User: The target is a beta-lactamase hydrolase-like protein from Hyphomicrobiales.

Target sequence: MKQVTDKLWISGQPTDADLAVAAQAGIRRIINNRPENEEPTQPGMAEAAALAGQLGMDFVNVPVTPGRYTLEAVRAFQKAFAEAQGPVLAHCKGGTRSLTLWAIGEVLDGRMKLTDIDALGERLGTNLAGAKDWLRTNS

Starting binder: SLEEEIREAHEILEEVKDRDPKLAKNFGIVEDNLIRRAAGSGDYEEALRNSKAFRQLAAGLAKIRKHLQ

Backbone model:
């Protein structure tokens, strides 16, 4: 689990044990950025939501196909993040989609510059070329 | 085996319970869900998936036990 801000963490696909640790660490909301049935071995959305709820965390789905970011998904992510009752863990398979959605939103809203994206990616060990490409094409 | 992995996870869970009761409760919830799914499984591929999930649970608990030392 990698910390992006005081309120936002990202990760790859959490195991059930990772969810228990997240709950203990004070995470209040899980944002899933994986589409249902992306891989046969991934947890189902309903199953993951049920376990998160048992652990005292909200669960919100904002599914994004790799490389297919949309303004709608960026804004849905921001809404889910802003409405959270406390710290958030956002995940996909590897964490890249989750960080990309957040970074696009921050640049669109003027809280971060396009030129800051590489430094963010280096700090978090995440390739954010998709965020830059989307922003150059859509802004 | 699955039975050995369940026993090991349970033993670690009891050790953690004294040091961090909230974390032990959370892992107990995870363990209960895995046992319930295993008990309902009649499918080899589902049983294998449940065994992998128990190994991941045991590995997570072992990391936490090491940290508490």
């Amino acid at each position: 689990m990698k910390q992006v801000t005081d309120k936002l963490w990202i990760s790859g696909q959490p195991t059930d044990a990772d969810l228990a640790v997240a709950a203990q660490a004070g995470i209040r909301r899980i944002i899933n950025n994986r589409p249902e049935n992306e891989e046969p071995t991934q947890p189902g959305m309903a199953e993951a939501a049920a376990l998160a709820g048992q652990l005292g965390m909200d669960f919100v789905n904002v599914p994004v196909t790799p490389g297919r970011y949309t303004l709608e998904a960026v804004r849905a992510f921001q809404k889910a993040f802003a409405e959270a009752q406390g710290p958030v863990l956002a995940h996909c398979k590897g964490g890249t989609r989750s960080l990309t959605l957040w970074a696009i939103g921050e640049v669109l809203d003027g809280r971060m510059k396009l030129t800051d994206i590489d430094a963010l990616g280096e700090r978090l060990g995440t390739n954010l070329a998709g965020a830059k490409d989307w922003l150059r094409t859509n802004s | 085996s699955l039975e050995e992995e369940i026993r090991e996870a349970h033993e670690i869970l009891e050790e953690v319970k004294d040091r961090d009761p909230k974390l032990a409760k959370n892992f107990g919830i995870v363990e209960d869900n895995l046992i319930r799914r295993a008990a309902g499984s009649g499918d080899y591929e589902e049983a294998l998936r449940n065994s992998k999930a128990f190994r991941q649970l045991a590995a997570g608990l072992a990391k936490i036990r090491k940290h508490l030392q």

Reply: All the structures and binding outcomes that follow are computed, and none is measured.

User: What does Asn33Gln + Leu57Pro do to the binder?

Reply: The starting binder cannot be placed reliably on the target, so neither residue has known partners. The pair is predicted to diminish binding, and the placement stays uncertain. Proline may disrupt the binder's third helix, though its effect is not isolated.

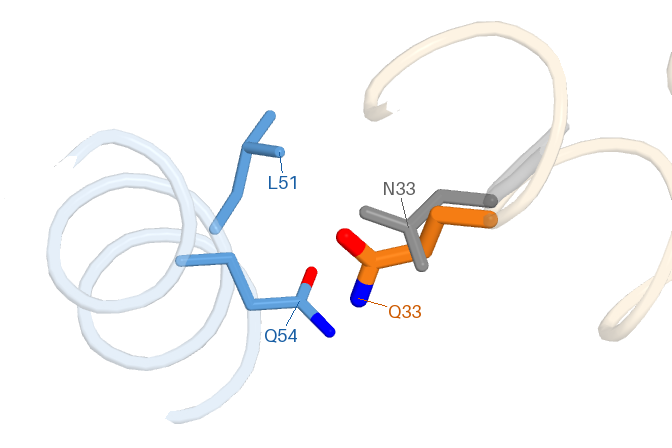
Asn33Gln near target Leu51 and Gln54, with the old side chain gray, the new one orange and target residues blue. Only one of the repeated predictions is pictured each time, with dashes for its possible hydrogen bonds; the discussion ignores those that don't recur across predictions.

User: What about Arg49Lys?

Reply: Arg49, in the third helix, likewise has no established contacts. Predicted binding is essentially unchanged, so the starting design remains the incumbent. Lys49 keeps the positive charge and only grazes target Glu47.

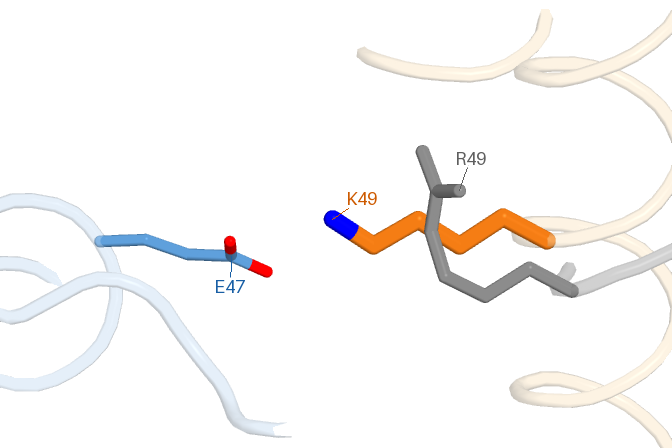
Arg49Lys beside target Glu47.

User: And Leu23Phe + Leu34Lys?

Reply: Both leucines sit in the second helix, with no dependable contacts. This mutant is predicted to diminish binding. It finds no clear position on the target, so contacts offer no explanation.

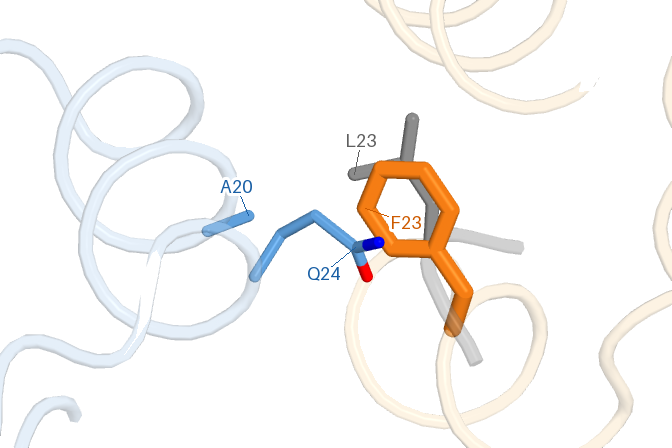
Leu23Phe near target Ala20 and Gln24.

User: How does Asp20Ser + Leu57Phe fare?

Reply: Neither Asp20, in a binder loop, nor Leu57 has a known partner. The changes are predicted to boost binding, making this mutant the incumbent. Ser20 brushes target Gln24 and Phe57 makes no consistent contact, which leaves the gain largely unexplained.

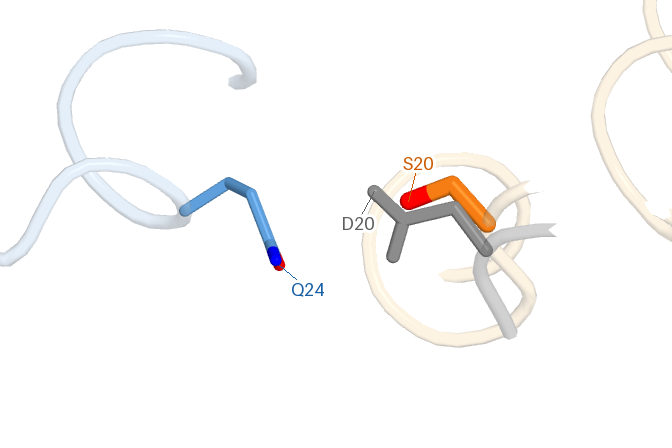
Asp20Ser beside target Gln24.

User: What happens with Lys22Arg + Asn26Leu + Ala53Arg?

Reply: In the second helix, Lys22 grazes target Gln24, while Asn26 hydrogen-bonds to the backbone of target Ala20 and rests against Ala20 and Leu55. Ala53, in the third, touches nothing consistently. A boost in binding is predicted, and all three changes carry forward.

Arg22 hydrogen-bonds to target Gln24 and the Ala23 backbone. Leu26 nestles among target Ala20, Ala23, Gln24 and Leu55, and Arg53 forms salt bridges with target Asp16 and Glu47. Covering a largely nonpolar patch and pairing opposite charges could both help, but the credit cannot be divided.

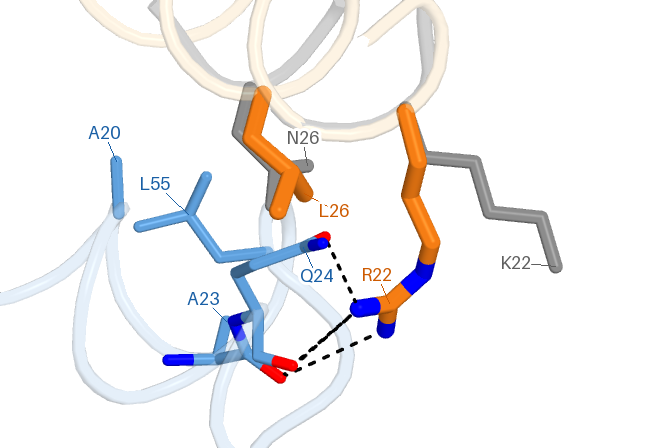
Asn26Leu and Lys22Arg with target Ala20, Ala23, Gln24 and Leu55.

User: What does Phe57Tyr do?

Reply: Phe57 lies against target Ala17. Adding the hydroxyl is predicted to boost binding, so Tyr57 joins the incumbent. The contacts do not show why: Tyr57 only skims Ala17, and binder Phe27 and Asn33 lose their packing against target Val21 and Leu51, respectively.

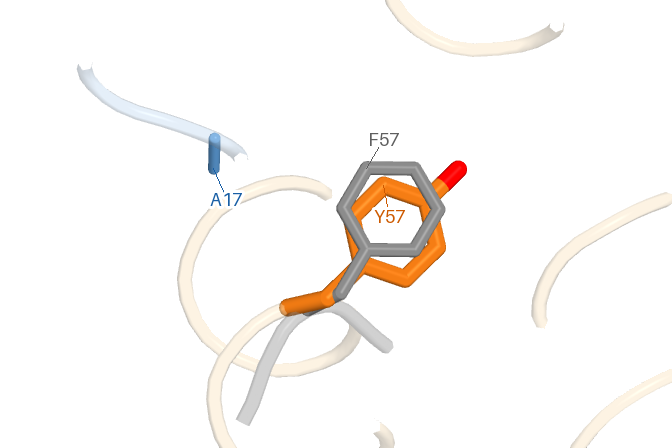
Phe57Tyr beside target Ala17.

User: How about Leu26Gly + Phe27Leu + Arg53Lys?

Reply: Leu26 covers the patch around target Ala20 and Leu55, Phe27 meets target Ala17 and Ala20, and Arg53 bridges target Asp16 and Glu47. Together the changes are predicted to diminish binding, and the incumbent stands.

Gly26 hardly reaches the patch, Leu27 keeps the same partners, and Lys53 pairs only with Glu47. The emptied patch and the missing salt bridge are plausible causes, as is glycine's tendency to loosen helices.

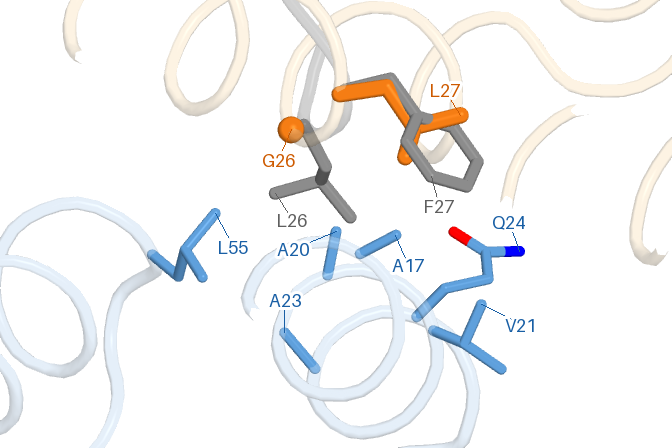
Leu26Gly and Phe27Leu with target Ala17, Ala20, Val21, Ala23, Gln24 and Leu55.

User: What comes of Arg49Lys + Asn50Tyr + Lys52Tyr?

Reply: Along the third helix, Arg49 brushes target Pro40, while Asn50 and Lys52 have no lasting contacts. This combination is predicted to boost binding and becomes the incumbent.

Lys49 rests on target Thr41 and hydrogen-bonds to the Gln42 backbone. Tyr50 lies against target Glu47 and hydrogen-bonds to it, Tyr52 meets Thr41, and binder Arg53 now touches target Pro43. The helix probably benefits from gripping this target loop. Arg49Lys alone was neutral, but in a different background, so its share is unknown.

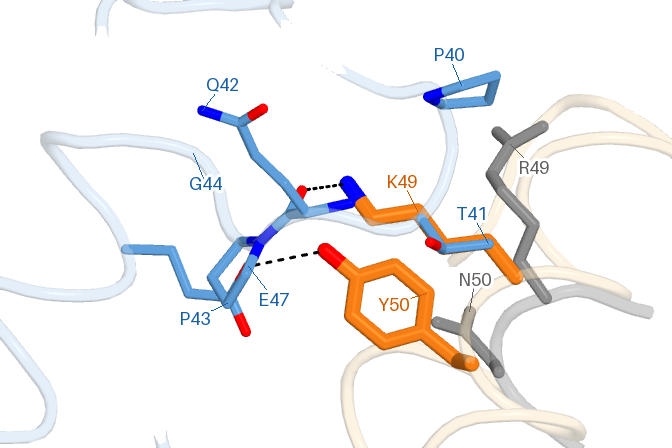
Arg49Lys and Asn50Tyr with target Pro40 through Gly44 and Glu47.

User: And Leu23Thr?

Reply: Leu23 leans on target Gln24. Predicted binding holds about level, and the incumbent keeps leucine. Thr23 hydrogen-bonds to Gln24 and binder Arg22 gains bonds to the target backbone, but binder Lys49 lets go of the target loop. The gains and losses may cancel.

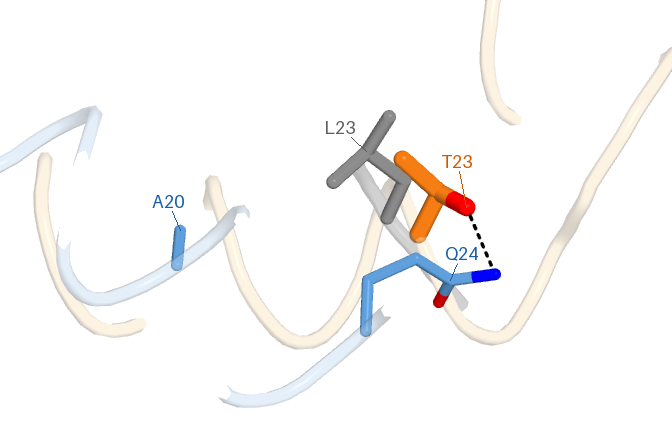
Leu23Thr with target Ala20 and Gln24.

User: What does Ser20Thr do?

Reply: Ser20 makes only glancing contact with target Gln24. Threonine is predicted to diminish binding and is not kept. It has no stable partner, binder Arg37 loses its salt bridge to target Glu47, and binder Lys49 leaves the target loop. The branched side chain may alter the binder's own loop and shift its helices.

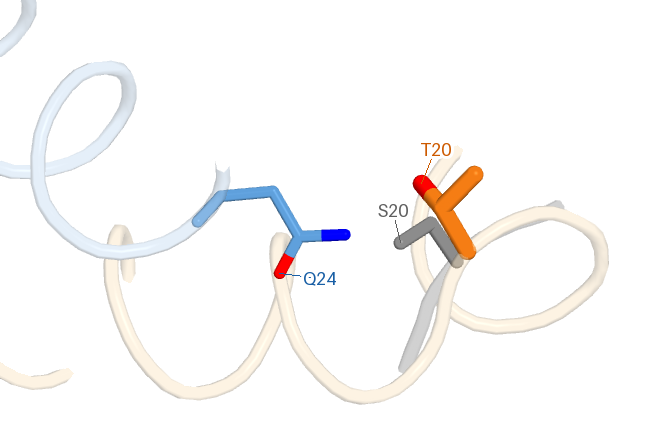
Ser20Thr near target Gln24.

User: What about Leu61Phe?

Reply: Leu61, in the third helix, just reaches target Ala17. The change is predicted to diminish binding sharply, and the incumbent stays. The mutant has no reliable placement. Since leucine contributes so little contact, the larger ring may instead upset packing between the binder's helices.

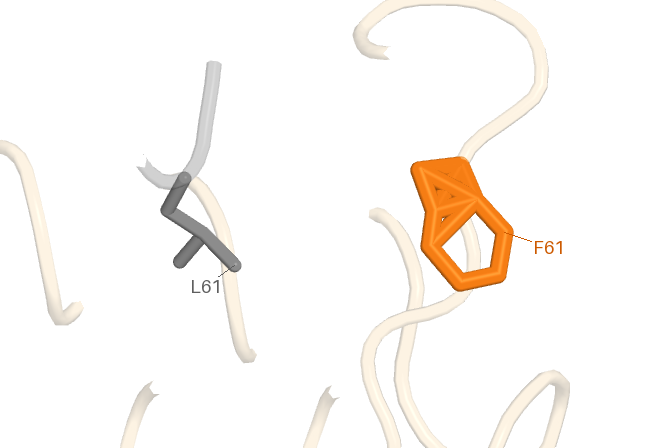
Leu61Phe, overlaid on the incumbent's pose, with no target residue close enough to draw.

User: How does Arg22Lys + Leu34Lys + Arg53Lys fare?

Reply: Arg22 hydrogen-bonds to target Gln24, Leu34 sits against target Asp16, and Arg53 bridges Asp16 and Glu47 while touching target Pro43. Binding is predicted to diminish greatly, so none is adopted. With no trustworthy pose, the cause is uncertain. Lysine lacks arginine's broad hydrogen-bonding head, and a charge at position 34 may disturb nonpolar packing.

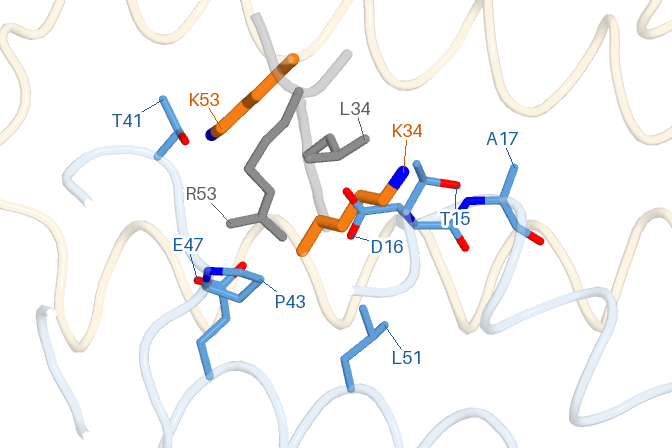
Arg53Lys and Leu34Lys, overlaid on the incumbent's pose, with target residues including Asp16, Pro43 and Glu47.

User: And Leu26Met + Arg53Ala?

Reply: Leu26 contacts target Ala20, Ala23, Gln24 and Leu55, and Arg53 holds target Asp16, Glu47 and Pro43. The pair is predicted to diminish binding steeply, leaving the incumbent in place.

Met26 keeps its partners except Gln24, whereas Ala53 forms no salt bridges. Binder Glu46 ends up near the like-charged target Glu47, and binder Lys49 loses the target loop. Removing arginine looks the likelier cause, though it is not tested alone.

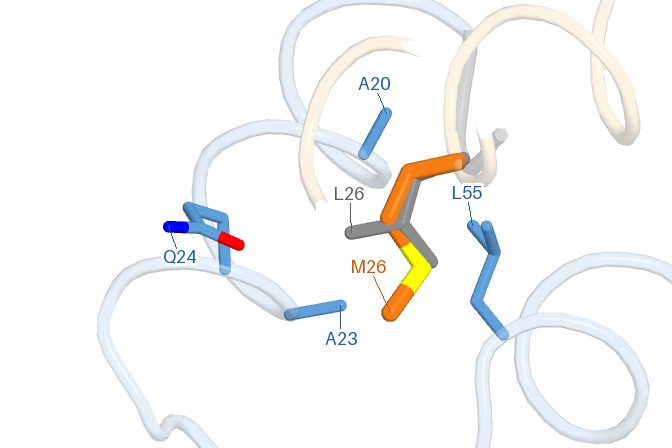
Leu26Met with target Ala20, Ala23, Gln24 and Leu55.

User: What happens with Lys49Glu?

Reply: Lys49 rests on target Thr41 and donates a hydrogen bond to the Gln42 backbone. Reversing its charge is predicted to diminish binding drastically, so lysine stays. Glu49 only grazes Thr41, and binder Leu34, Arg53 and Tyr57 lose packing contacts. Glutamate cannot donate that bond, and the target's acidic surface probably repels it.

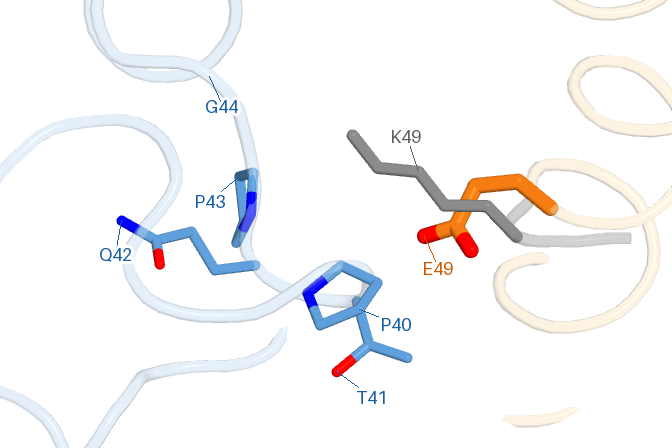
Lys49Glu beside the target loop from Pro40 to Gly44.

User: How about Ile29Val + Val30Ala + Gln56Tyr?

Reply: In the second helix, Ile29 meets target Gln54 and Leu55, and Val30 meets target Asp16, Leu51 and Leu55. Gln56, in the third, brushes target Thr15. The changes are predicted to diminish binding severely and are dropped. No dependable pose remains. Shrinking the side chains over the target's leucines may leave a gap, or tyrosine may crowd its surroundings.

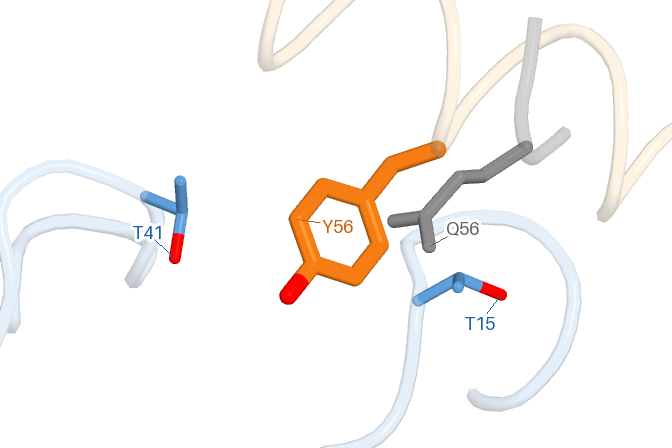
Gln56Tyr near target Thr15 and Thr41.

User: What does Phe27Leu do by itself?

Reply: Phe27 lies against target Ala17 and Ala20. On its own, leucine is predicted to boost binding, and it enters the incumbent. Its partners are the same, so the contacts do not explain the gain, although a smaller side chain may fit more comfortably. This suggests that the earlier loss involving Phe27Leu came from the changes accompanying it.

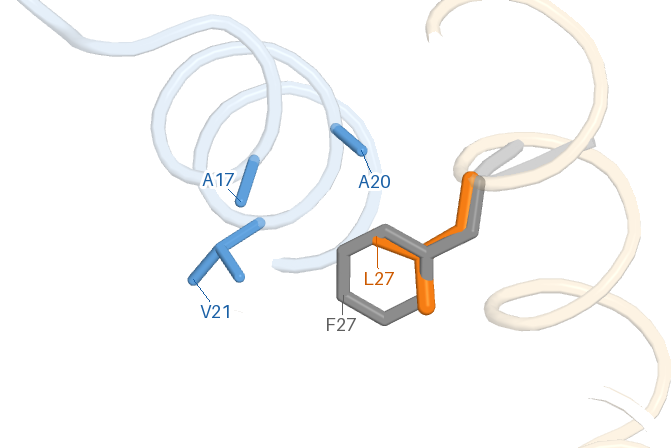
Phe27Leu with target Ala17, Ala20 and Val21.

User: And Asn33Thr?

Reply: Asn33, in the second helix, hydrogen-bonds to target Glu47 and rests on target Leu51. The change is predicted to diminish binding, so asparagine is retained. Thr33 only skims target Leu51 and Gln54, and binder Lys49 loses the target loop. Threonine is probably too short to reach Glu47.

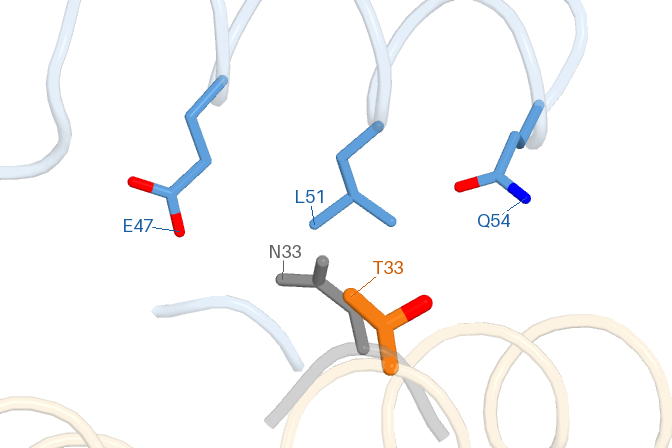
Asn33Thr with target Glu47, Leu51 and Gln54.

User: Which design comes out best, and what does this target want?

Reply: The best is the incumbent formed by adding Phe27Leu alone, with a confidently modelled interface and far better predicted binding than the start. It carries Asp20Ser + Lys22Arg + Asn26Leu + Phe27Leu + Arg49Lys + Asn50Tyr + Lys52Tyr + Ala53Arg + Leu57Tyr.

Final binder: SLEEEIREAHEILEEVKDRSPRLAKLLGIVEDNLIRRAAGSGDYEEALKYSYRFRQYAAGLAKIRKHLQ

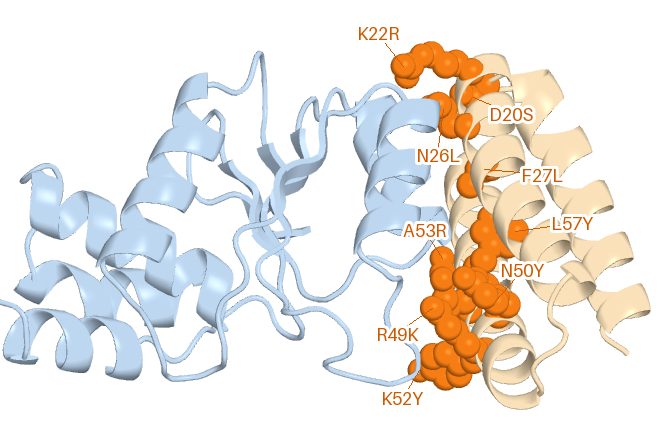
The final complex, with the target pale blue, the binder pale orange and side chains that differ from the start as orange spheres.

The predictions favor an aliphatic face on the binder's second helix. Leu26, Leu27, Ile29 and Val30 cover target Ala17, Ala20, Ala23, Leu51 and Leu55, with leucine preferred to phenylalanine at position 27. At the edge, binder Arg22 hydrogen-bonds to target Gln24, and position 23 accepts leucine or threonine.

The target's acidic residues favor positive charges and hydrogen-bond donors. Binder Arg53 spans target Asp16 and Glu47, and binder Asn33, Arg37 and Tyr50 also engage Glu47. Binder Lys49 and Tyr52 hold the target loop around Thr41, while Tyr57 lies against target Asp16 and Ala17.

Single changes argue against glutamate at binder position 49, phenylalanine at 61 and threonine at 20 or 33. With less certainty, since these changes come in groups, the predictions also disfavor replacing Arg53, shrinking the side chains at 26, 29 and 30, and placing lysine at 34 or proline at 57.